# Shaping a nanobody against a VapC family toxin

Our target was a VapC family toxin from a type II toxin-antitoxin system of the DPANN group. The site was mostly helical, with hydrophobic Phe12, Leu13, Leu60 and Phe61 accompanied by polar residues such as Asp24, Glu56, Ser63 and Ser64.

Target sequence: MIGVDSDCIIDFLRGKKEAVAIIDRHKEHIVTTDINIFEIFMGIYLKKMINTKEEEAARLFFSSLQILEGTGWGIRAAQVLSTLIKQGKEIEQNDGMIASILTTNGCDGIITRNSNHFSRIPHLKVVAY

Starting nanobody: QVQLVESGGGSVQAGGSLRLSCAASGRTFDVFAYAWFRQAPGKERENVAVISRKRGYAYYAESVKGRFTISRDNAKNTVYLQMNSLKPEDTAVYYCAATDRLPSFNISESRFDYWGQGTQVTVSS

Backbone model:
Amino acid sequence: MIGVDSDCIIDFLRGKKEAVAIIDRHKEHIVTTDINIFEIFMGIYLKKMINTKEEEAARLFFSSLQILEGTGWGIRAAQVLSTLIKQGKEIEQNDGMIASILTTNGCDGIITRNSNHFSRIPHLKVVAY
Amino acid sequence: QVQLVESGGGSVQAGGSLRLSCAASGRTFDVFAYAWFRQAPGKERENVAVISRKRGYAYYAESVKGRFTISRDNAKNTVYLQMNSLKPEDTAVYYCAATDRLPSFNISESRFDYWGQGTQVTVSS
């Protein structure tokens, strides 16, 4: 199992060559979270004119993936994020939540364009593109 | 790894209905997304509909929304395209296709690795 951050999903959906290549390489192992879904659809619905083709294609994309769920990630996210804040290494809350959903479900890797934020999270291997 | 055989094509008057079937054989039906594409004379092949693996979400080209319905029957390893309110512009060869790749914003035939032979649909005015 390997997760994908929202920037990578956006790059893939828009056909950026590097994102397409790395997602296709890992296609049998890709998983996602409801936090990623939230971020992608926030971007779609914030546009002045909603592109219905893009909305429907995003629904098609996420319907093809395992969505990692379960309990316990909220406490884990609070532990990880609070530790990083106390160390002066704060990261985005959504990134901490994504990482905690991944790690509590036994997923130990993430594909990202921005390795700096995820590299601070224990037990999560970063695959940059 | 998967063979696709379309059936159910034919001739119909405008306003009529047809149901296309795509029988999938070979390995695991559930690992693939399925699509219908069509090619009218003198035109490029275009996507008509996609049905995702896993959750079976249906995606439609704008030109067929509300008229066509894609579905899959996992017990029969078969994909369907119910075509209602047919128009002369729906006249084309219809192809079933399969992929294990994830879809992007642009549904491209180049991302589908497995194709049927096609079935002719003719809609007369």

Every structure and binding effect here was inferred by computation, and none was measured. Edits were always made to the nanobody, each time on the best design so far, which we'll call the template.

## 1. Threonine at 57

With threonine in place of Tyr57, in CDR2, predicted affinity fell sharply. Tyrosine had lain against the target's Arg59, Leu60 and Ser63, whereas threonine reached only Ser63. It made a hydrogen bond there, apparently poor compensation for a broad ring.

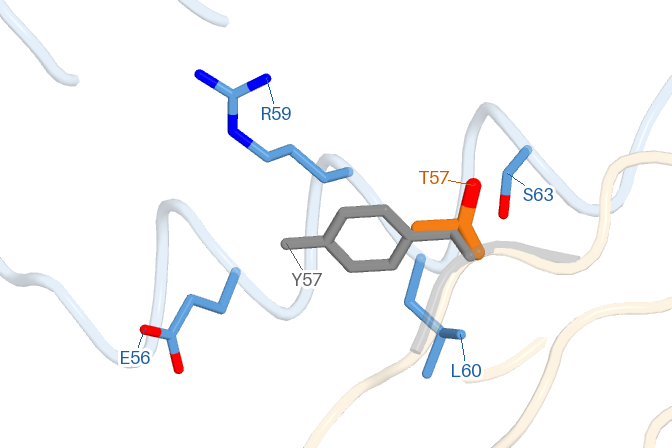
Threonine (orange) in place of Tyr57 (gray), with target Arg59, Leu60 and Ser63 (blue). Each close-up shows one of several predicted models, with close polar atoms joined by dashes; the text goes by what most predictions agree on, which may be fewer bonds.

## 2. Glutamate at 53, aspartate at 57

Glutamate in place of Arg53, with aspartate in place of Tyr57, scored far below the template. Position 53 lost its hydrogen bond to the backbone of target Ser64, and position 57 kept only target Ser63. The nanobody's Tyr59 also left target Ala57 and Leu60, so the losses ran across CDR2 and neither edit could be singled out.

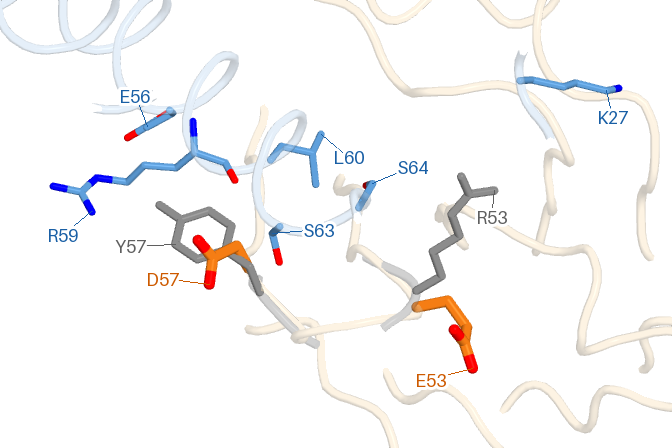
Glutamate in place of Arg53 and aspartate in place of Tyr57, with target Leu60, Ser63 and Ser64.

## 3. Asparagine at 104, glycine at 111

In CDR3 came asparagine in place of Ser104 and glycine in place of Arg111, and the modelled interface deteriorated. Asparagine kept target Leu13 and added Phe12. Glycine gave up arginine's salt bridge to target Asp24 and its contact with Phe12, which may have outweighed that gain.

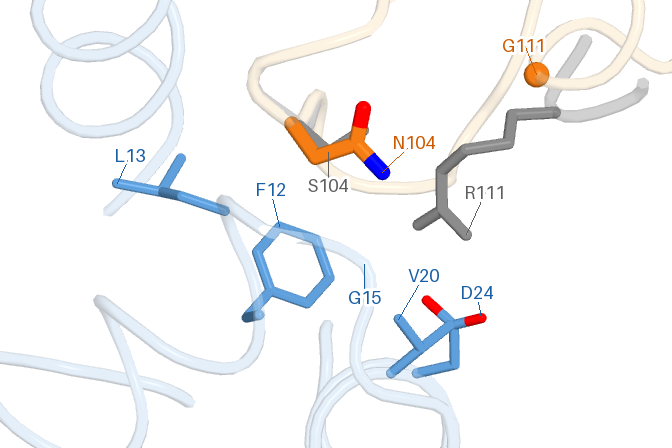
Asparagine in place of Ser104 and glycine in place of Arg111, with target Phe12, Leu13 and Asp24.

## 4. Tyrosine at 111

Tyrosine in place of Arg111 was expected to hurt badly. The neutral ring found no lasting partner where arginine had engaged target Phe12 and Asp24. A new salt bridge from nanobody Asp100 to target Lys27 seemingly could not make up the difference.

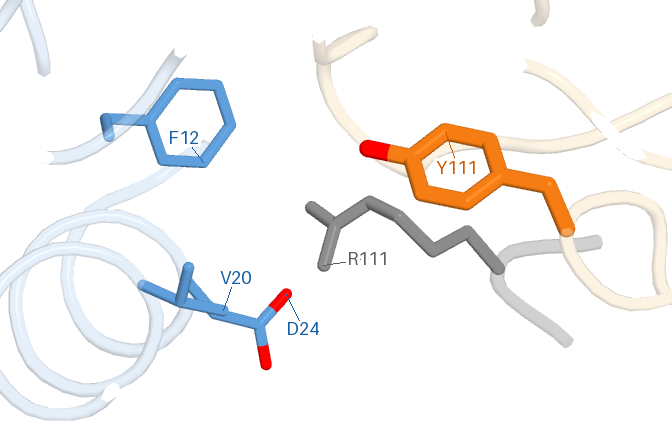
Tyrosine in place of Arg111, with target Phe12, Val20 and Asp24.

## 5. Alanine at 52, asparagine at 104

With alanine in place of Ser52 and asparagine in place of Ser104, predicted affinity rose, and this variant became the template. Asparagine again added target Phe12 to the Leu13 contact. Alanine lost serine's hydrogen bond to target Ser63 and merely grazed the surface, while nanobody Arg55 lost a backbone hydrogen bond to the same residue. The added packing may have helped, but neither edit was tested alone.

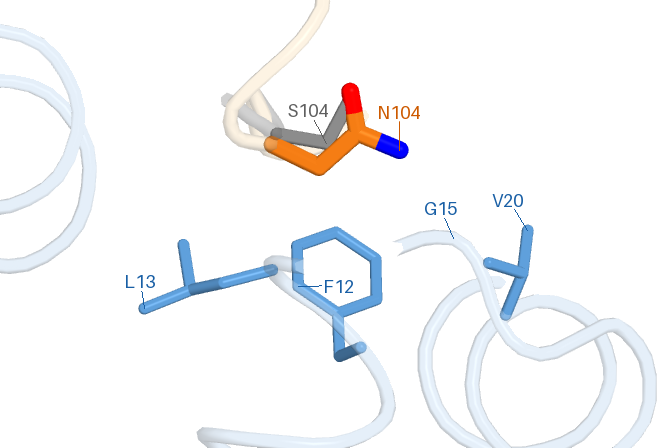
Asparagine in place of Ser104, with target Phe12 and Leu13.

## 6. Leucine at 104

Leucine in place of Asn104 improved the modelled interface and was carried forward alongside Ala52. It kept target Phe12 but let go of Leu13, and nanobody Asn106 gained a hydrogen bond to target Lys53. A nonpolar side chain plausibly suited the phenyl ring better than an amide, which is costly to strip of water.

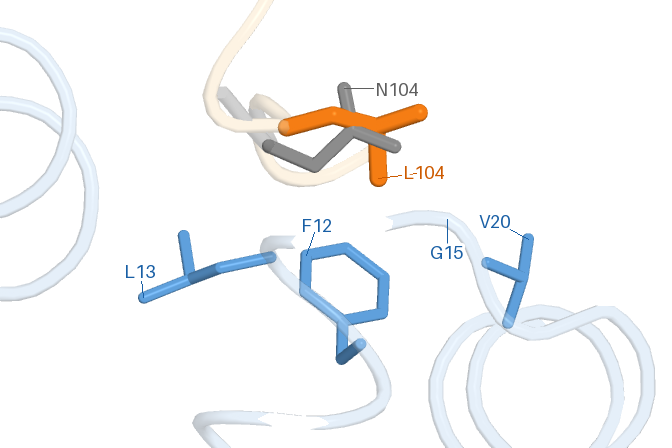
Leucine in place of Asn104, with target Phe12 and Leu13.

## 7. Tyrosine at 111 on the new template

This time, tyrosine in place of Arg111 again scored far below the template. Arginine's salt bridge to target Asp24 was necessarily lost, but the tyrosine's placement was too uncertain for us to describe its contacts.

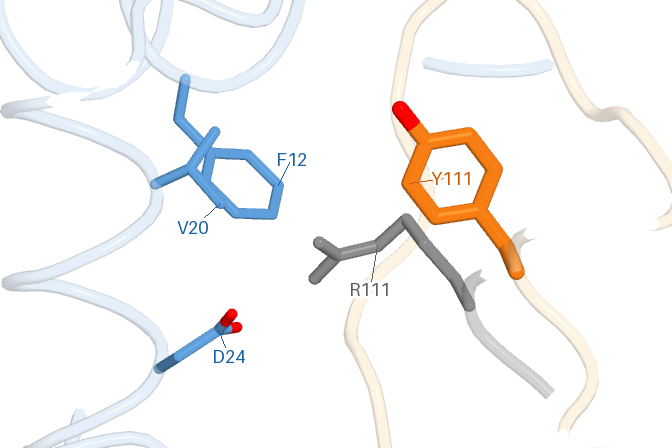
Tyrosine in place of Arg111, with target Phe12 and Asp24.

## 8. Valine at 105

Valine in place of Phe105 brought a steep fall in predicted affinity. The backbone hydrogen bond and packing with target Leu13 survived, but contacts with target Arg14 and Glu54 gave way to Lys53 and Ala57. Nanobody Tyr59 also lost packing. The backbone bond was apparently insufficient without the ring's reach.

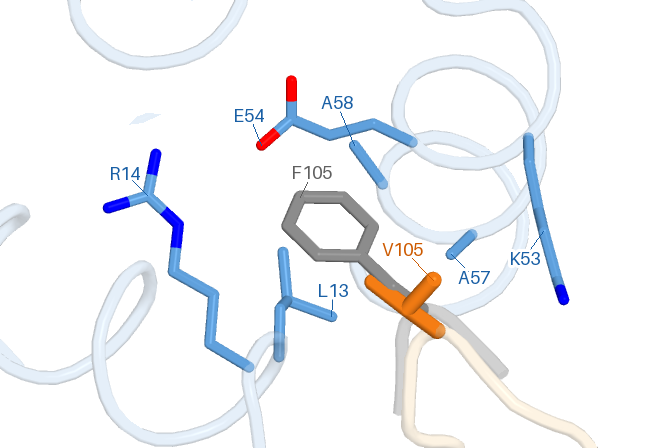
Valine in place of Phe105, with target Leu13, Arg14, Lys53 and Glu54.

## 9. Tryptophan at 59

Back in CDR2, with tryptophan in place of Tyr59, the modelled interface deteriorated. Tyrosine had covered target Glu56, Ala57 and Leu60; tryptophan kept only Glu56, and nanobody Asn106 lost its hydrogen bond. The larger ring probably fitted this helix less well.

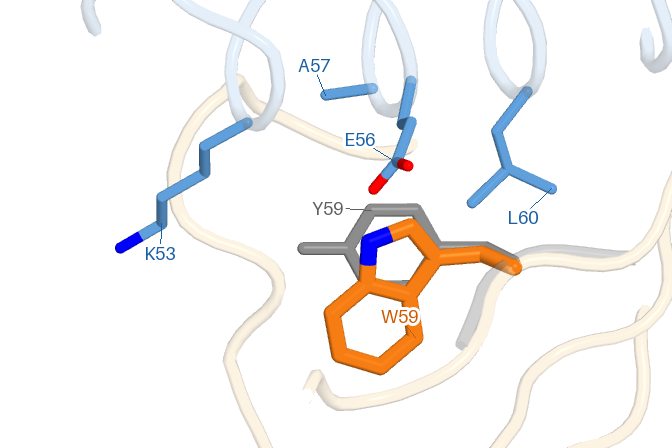
Tryptophan in place of Tyr59, with target Glu56, Ala57 and Leu60.

## 10. Proline at 100

Proline in place of Asp100 was expected to hurt. Both residues rested against target Lys27, and the variant even gained a salt bridge from nanobody Arg101 to target Asp24. The contacts did not explain the result, though proline may have constrained CDR3 unfavorably.

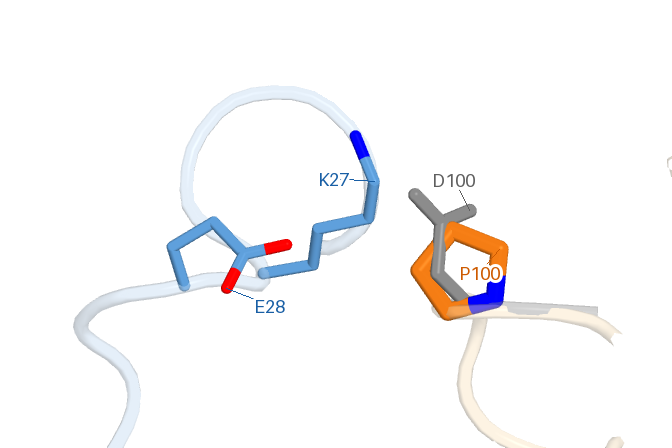
Proline in place of Asp100, with target Lys27 and Glu28.

## 11. Lysine at 53, proline at 104

A variant with lysine in place of Arg53 and proline in place of Leu104 scored far below the template. Lysine preserved the charge but lost the hydrogen bond to target Ser64's backbone. Proline touched both target Phe12 and Leu13, yet nanobody Asn106 lost its bond to target Lys53. Either edit could have been responsible.

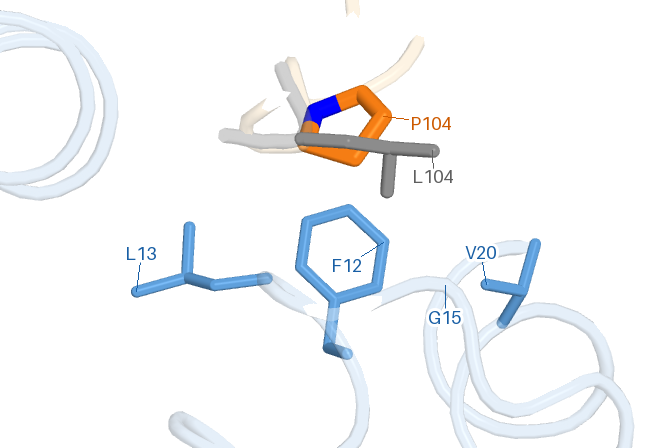
Proline in place of Leu104, with target Phe12 and Leu13.

## 12. Isoleucine at 57

With isoleucine in place of Tyr57, the modelled interface deteriorated severely. Contacts with target Arg59 and Leu60 disappeared, leaving only Ser63. Hydrophobicity alone, it seemed, could not replace a long, flat side chain.

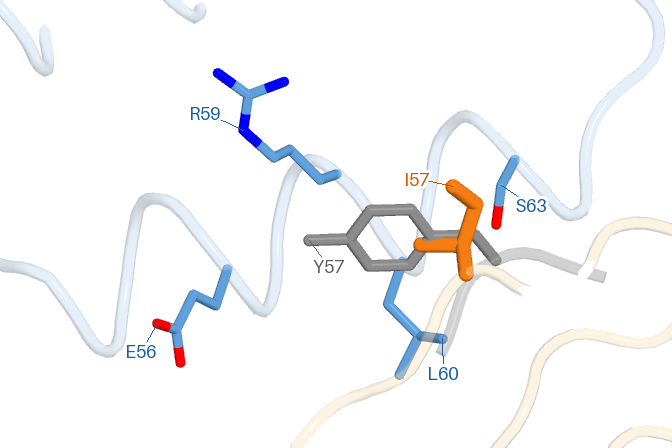
Isoleucine in place of Tyr57, with target Arg59, Leu60 and Ser63.

## 13. Valine at 57

Next came valine in place of Tyr57, and predicted affinity fell. Valine lost target Arg59 but held Leu60 and Ser63. Keeping Leu60 perhaps made the fall milder than isoleucine's, although nanobody Tyr59 traded that same residue for target Lys53.

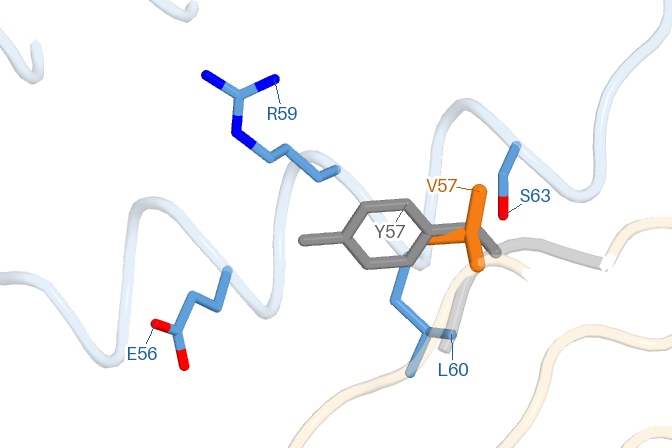
Valine in place of Tyr57, with target Arg59, Leu60 and Ser63.

## 14. Lysine at 101

Lysine in place of Arg101 left predicted affinity about level, and the template kept arginine. Arginine had leaned on target Asp24, while lysine only brushed Asp24 and Lys27. That packing probably mattered little, at least with the positive charge preserved.

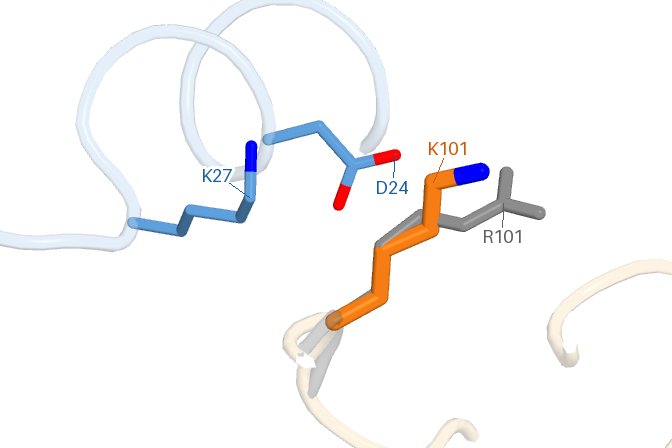
Lysine in place of Arg101, with target Asp24 and Lys27.

## 15. Serine at 54, aspartate at 106

Together, serine in place of Lys54 and aspartate in place of Asn106 were expected to hurt greatly. Serine exchanged packing against target Ser64 and Leu65 for a hydrogen bond to Ser63's backbone. Aspartate turned the hydrogen bond with target Lys53 into a salt bridge. Lost packing or the cost of burying a charge might have been to blame; the pair left that open.

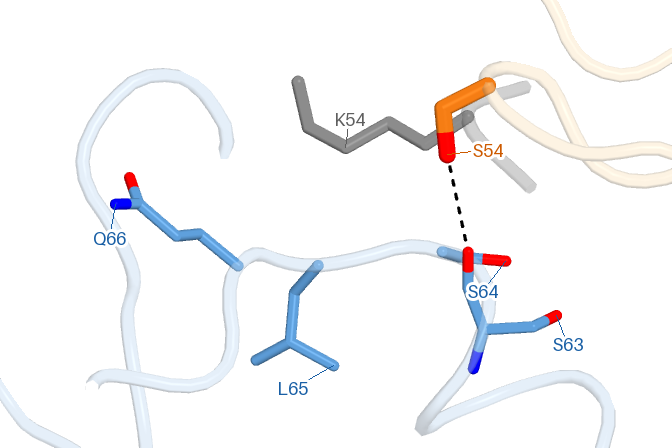
Serine in place of Lys54, with target Ser63, Ser64 and Leu65.

## 16. Threonine at 53, tyrosine at 105

With threonine in place of Arg53 and tyrosine in place of Phe105, predicted affinity fell steeply. Tyrosine reproduced phenylalanine's contacts, whereas threonine lost the bond to target Ser64 and formed nothing lasting. That pointed toward position 53, without clearing the added hydroxyl at 105.

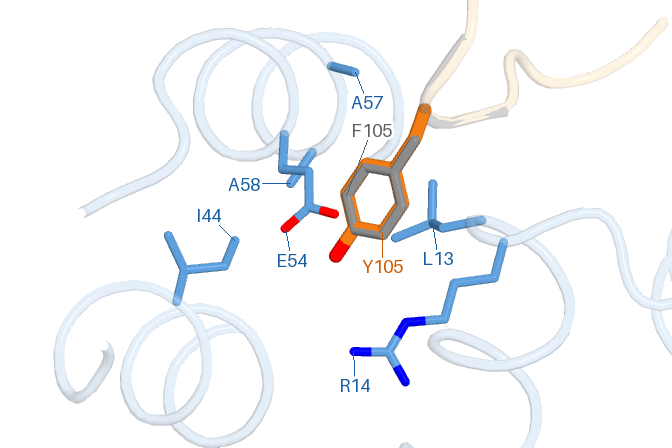
Tyrosine in place of Phe105, with target Leu13, Arg14 and Glu54.

## 17. Valine at 52

Valine in place of Ala52 scored far below the template. Alanine had lightly touched target Leu60, Ser63 and Ser64. A branched side chain may have crowded that spot, but valine could not be positioned reliably, so this remained a guess.

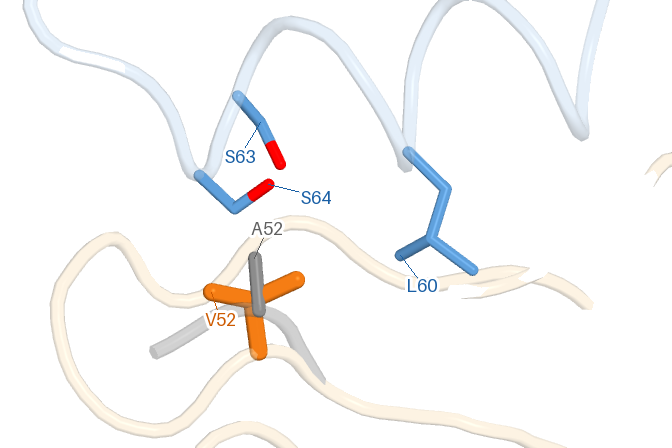
Valine in place of Ala52, with target Leu60, Ser63 and Ser64.

## What this target wanted

The best design was variant 6, with alanine in place of Ser52 and leucine in place of Ser104. It scored above the starting nanobody, and its interface was predicted with confidence.

Final sequence: QVQLVESGGGSVQAGGSLRLSCAASGRTFDVFAYAWFRQAPGKERENVAVIARKRGYAYYAESVKGRFTISRDNAKNTVYLQMNSLKPEDTAVYYCAATDRLPLFNISESRFDYWGQGTQVTVSS

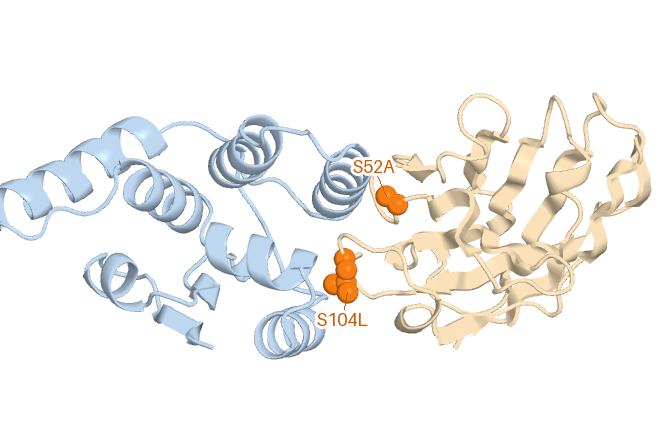
The final complex, with the target pale blue, the nanobody pale orange, and its changed side chains, Ala52 and Leu104, as orange spheres.

In CDR2, the predictions favored tyrosines at 57 and 59, spread over the helix around target Leu60. They also favored a small residue at 52. Arg53, bonded to the backbone of target Ser64, and its neighbor Lys54 looked worth keeping, though both were changed only in paired edits.

In CDR3, they favored leucine at 104 against target Phe12, phenylalanine at 105 against target Leu13, Arg14 and Glu54, and arginine at 111 paired with target Asp24. The nanobody's Leu102 and Pro103 covered the hydrophobic patch around target Phe61, but were never varied.

The predictions argued against smaller side chains at 57 or 105, extra bulk at 52 or 59, proline at 100, and removing the charge at 111. Several variants gained a hydrogen bond or salt bridge and still scored below their template, so a new polar contact was never sufficient reason to keep an edit.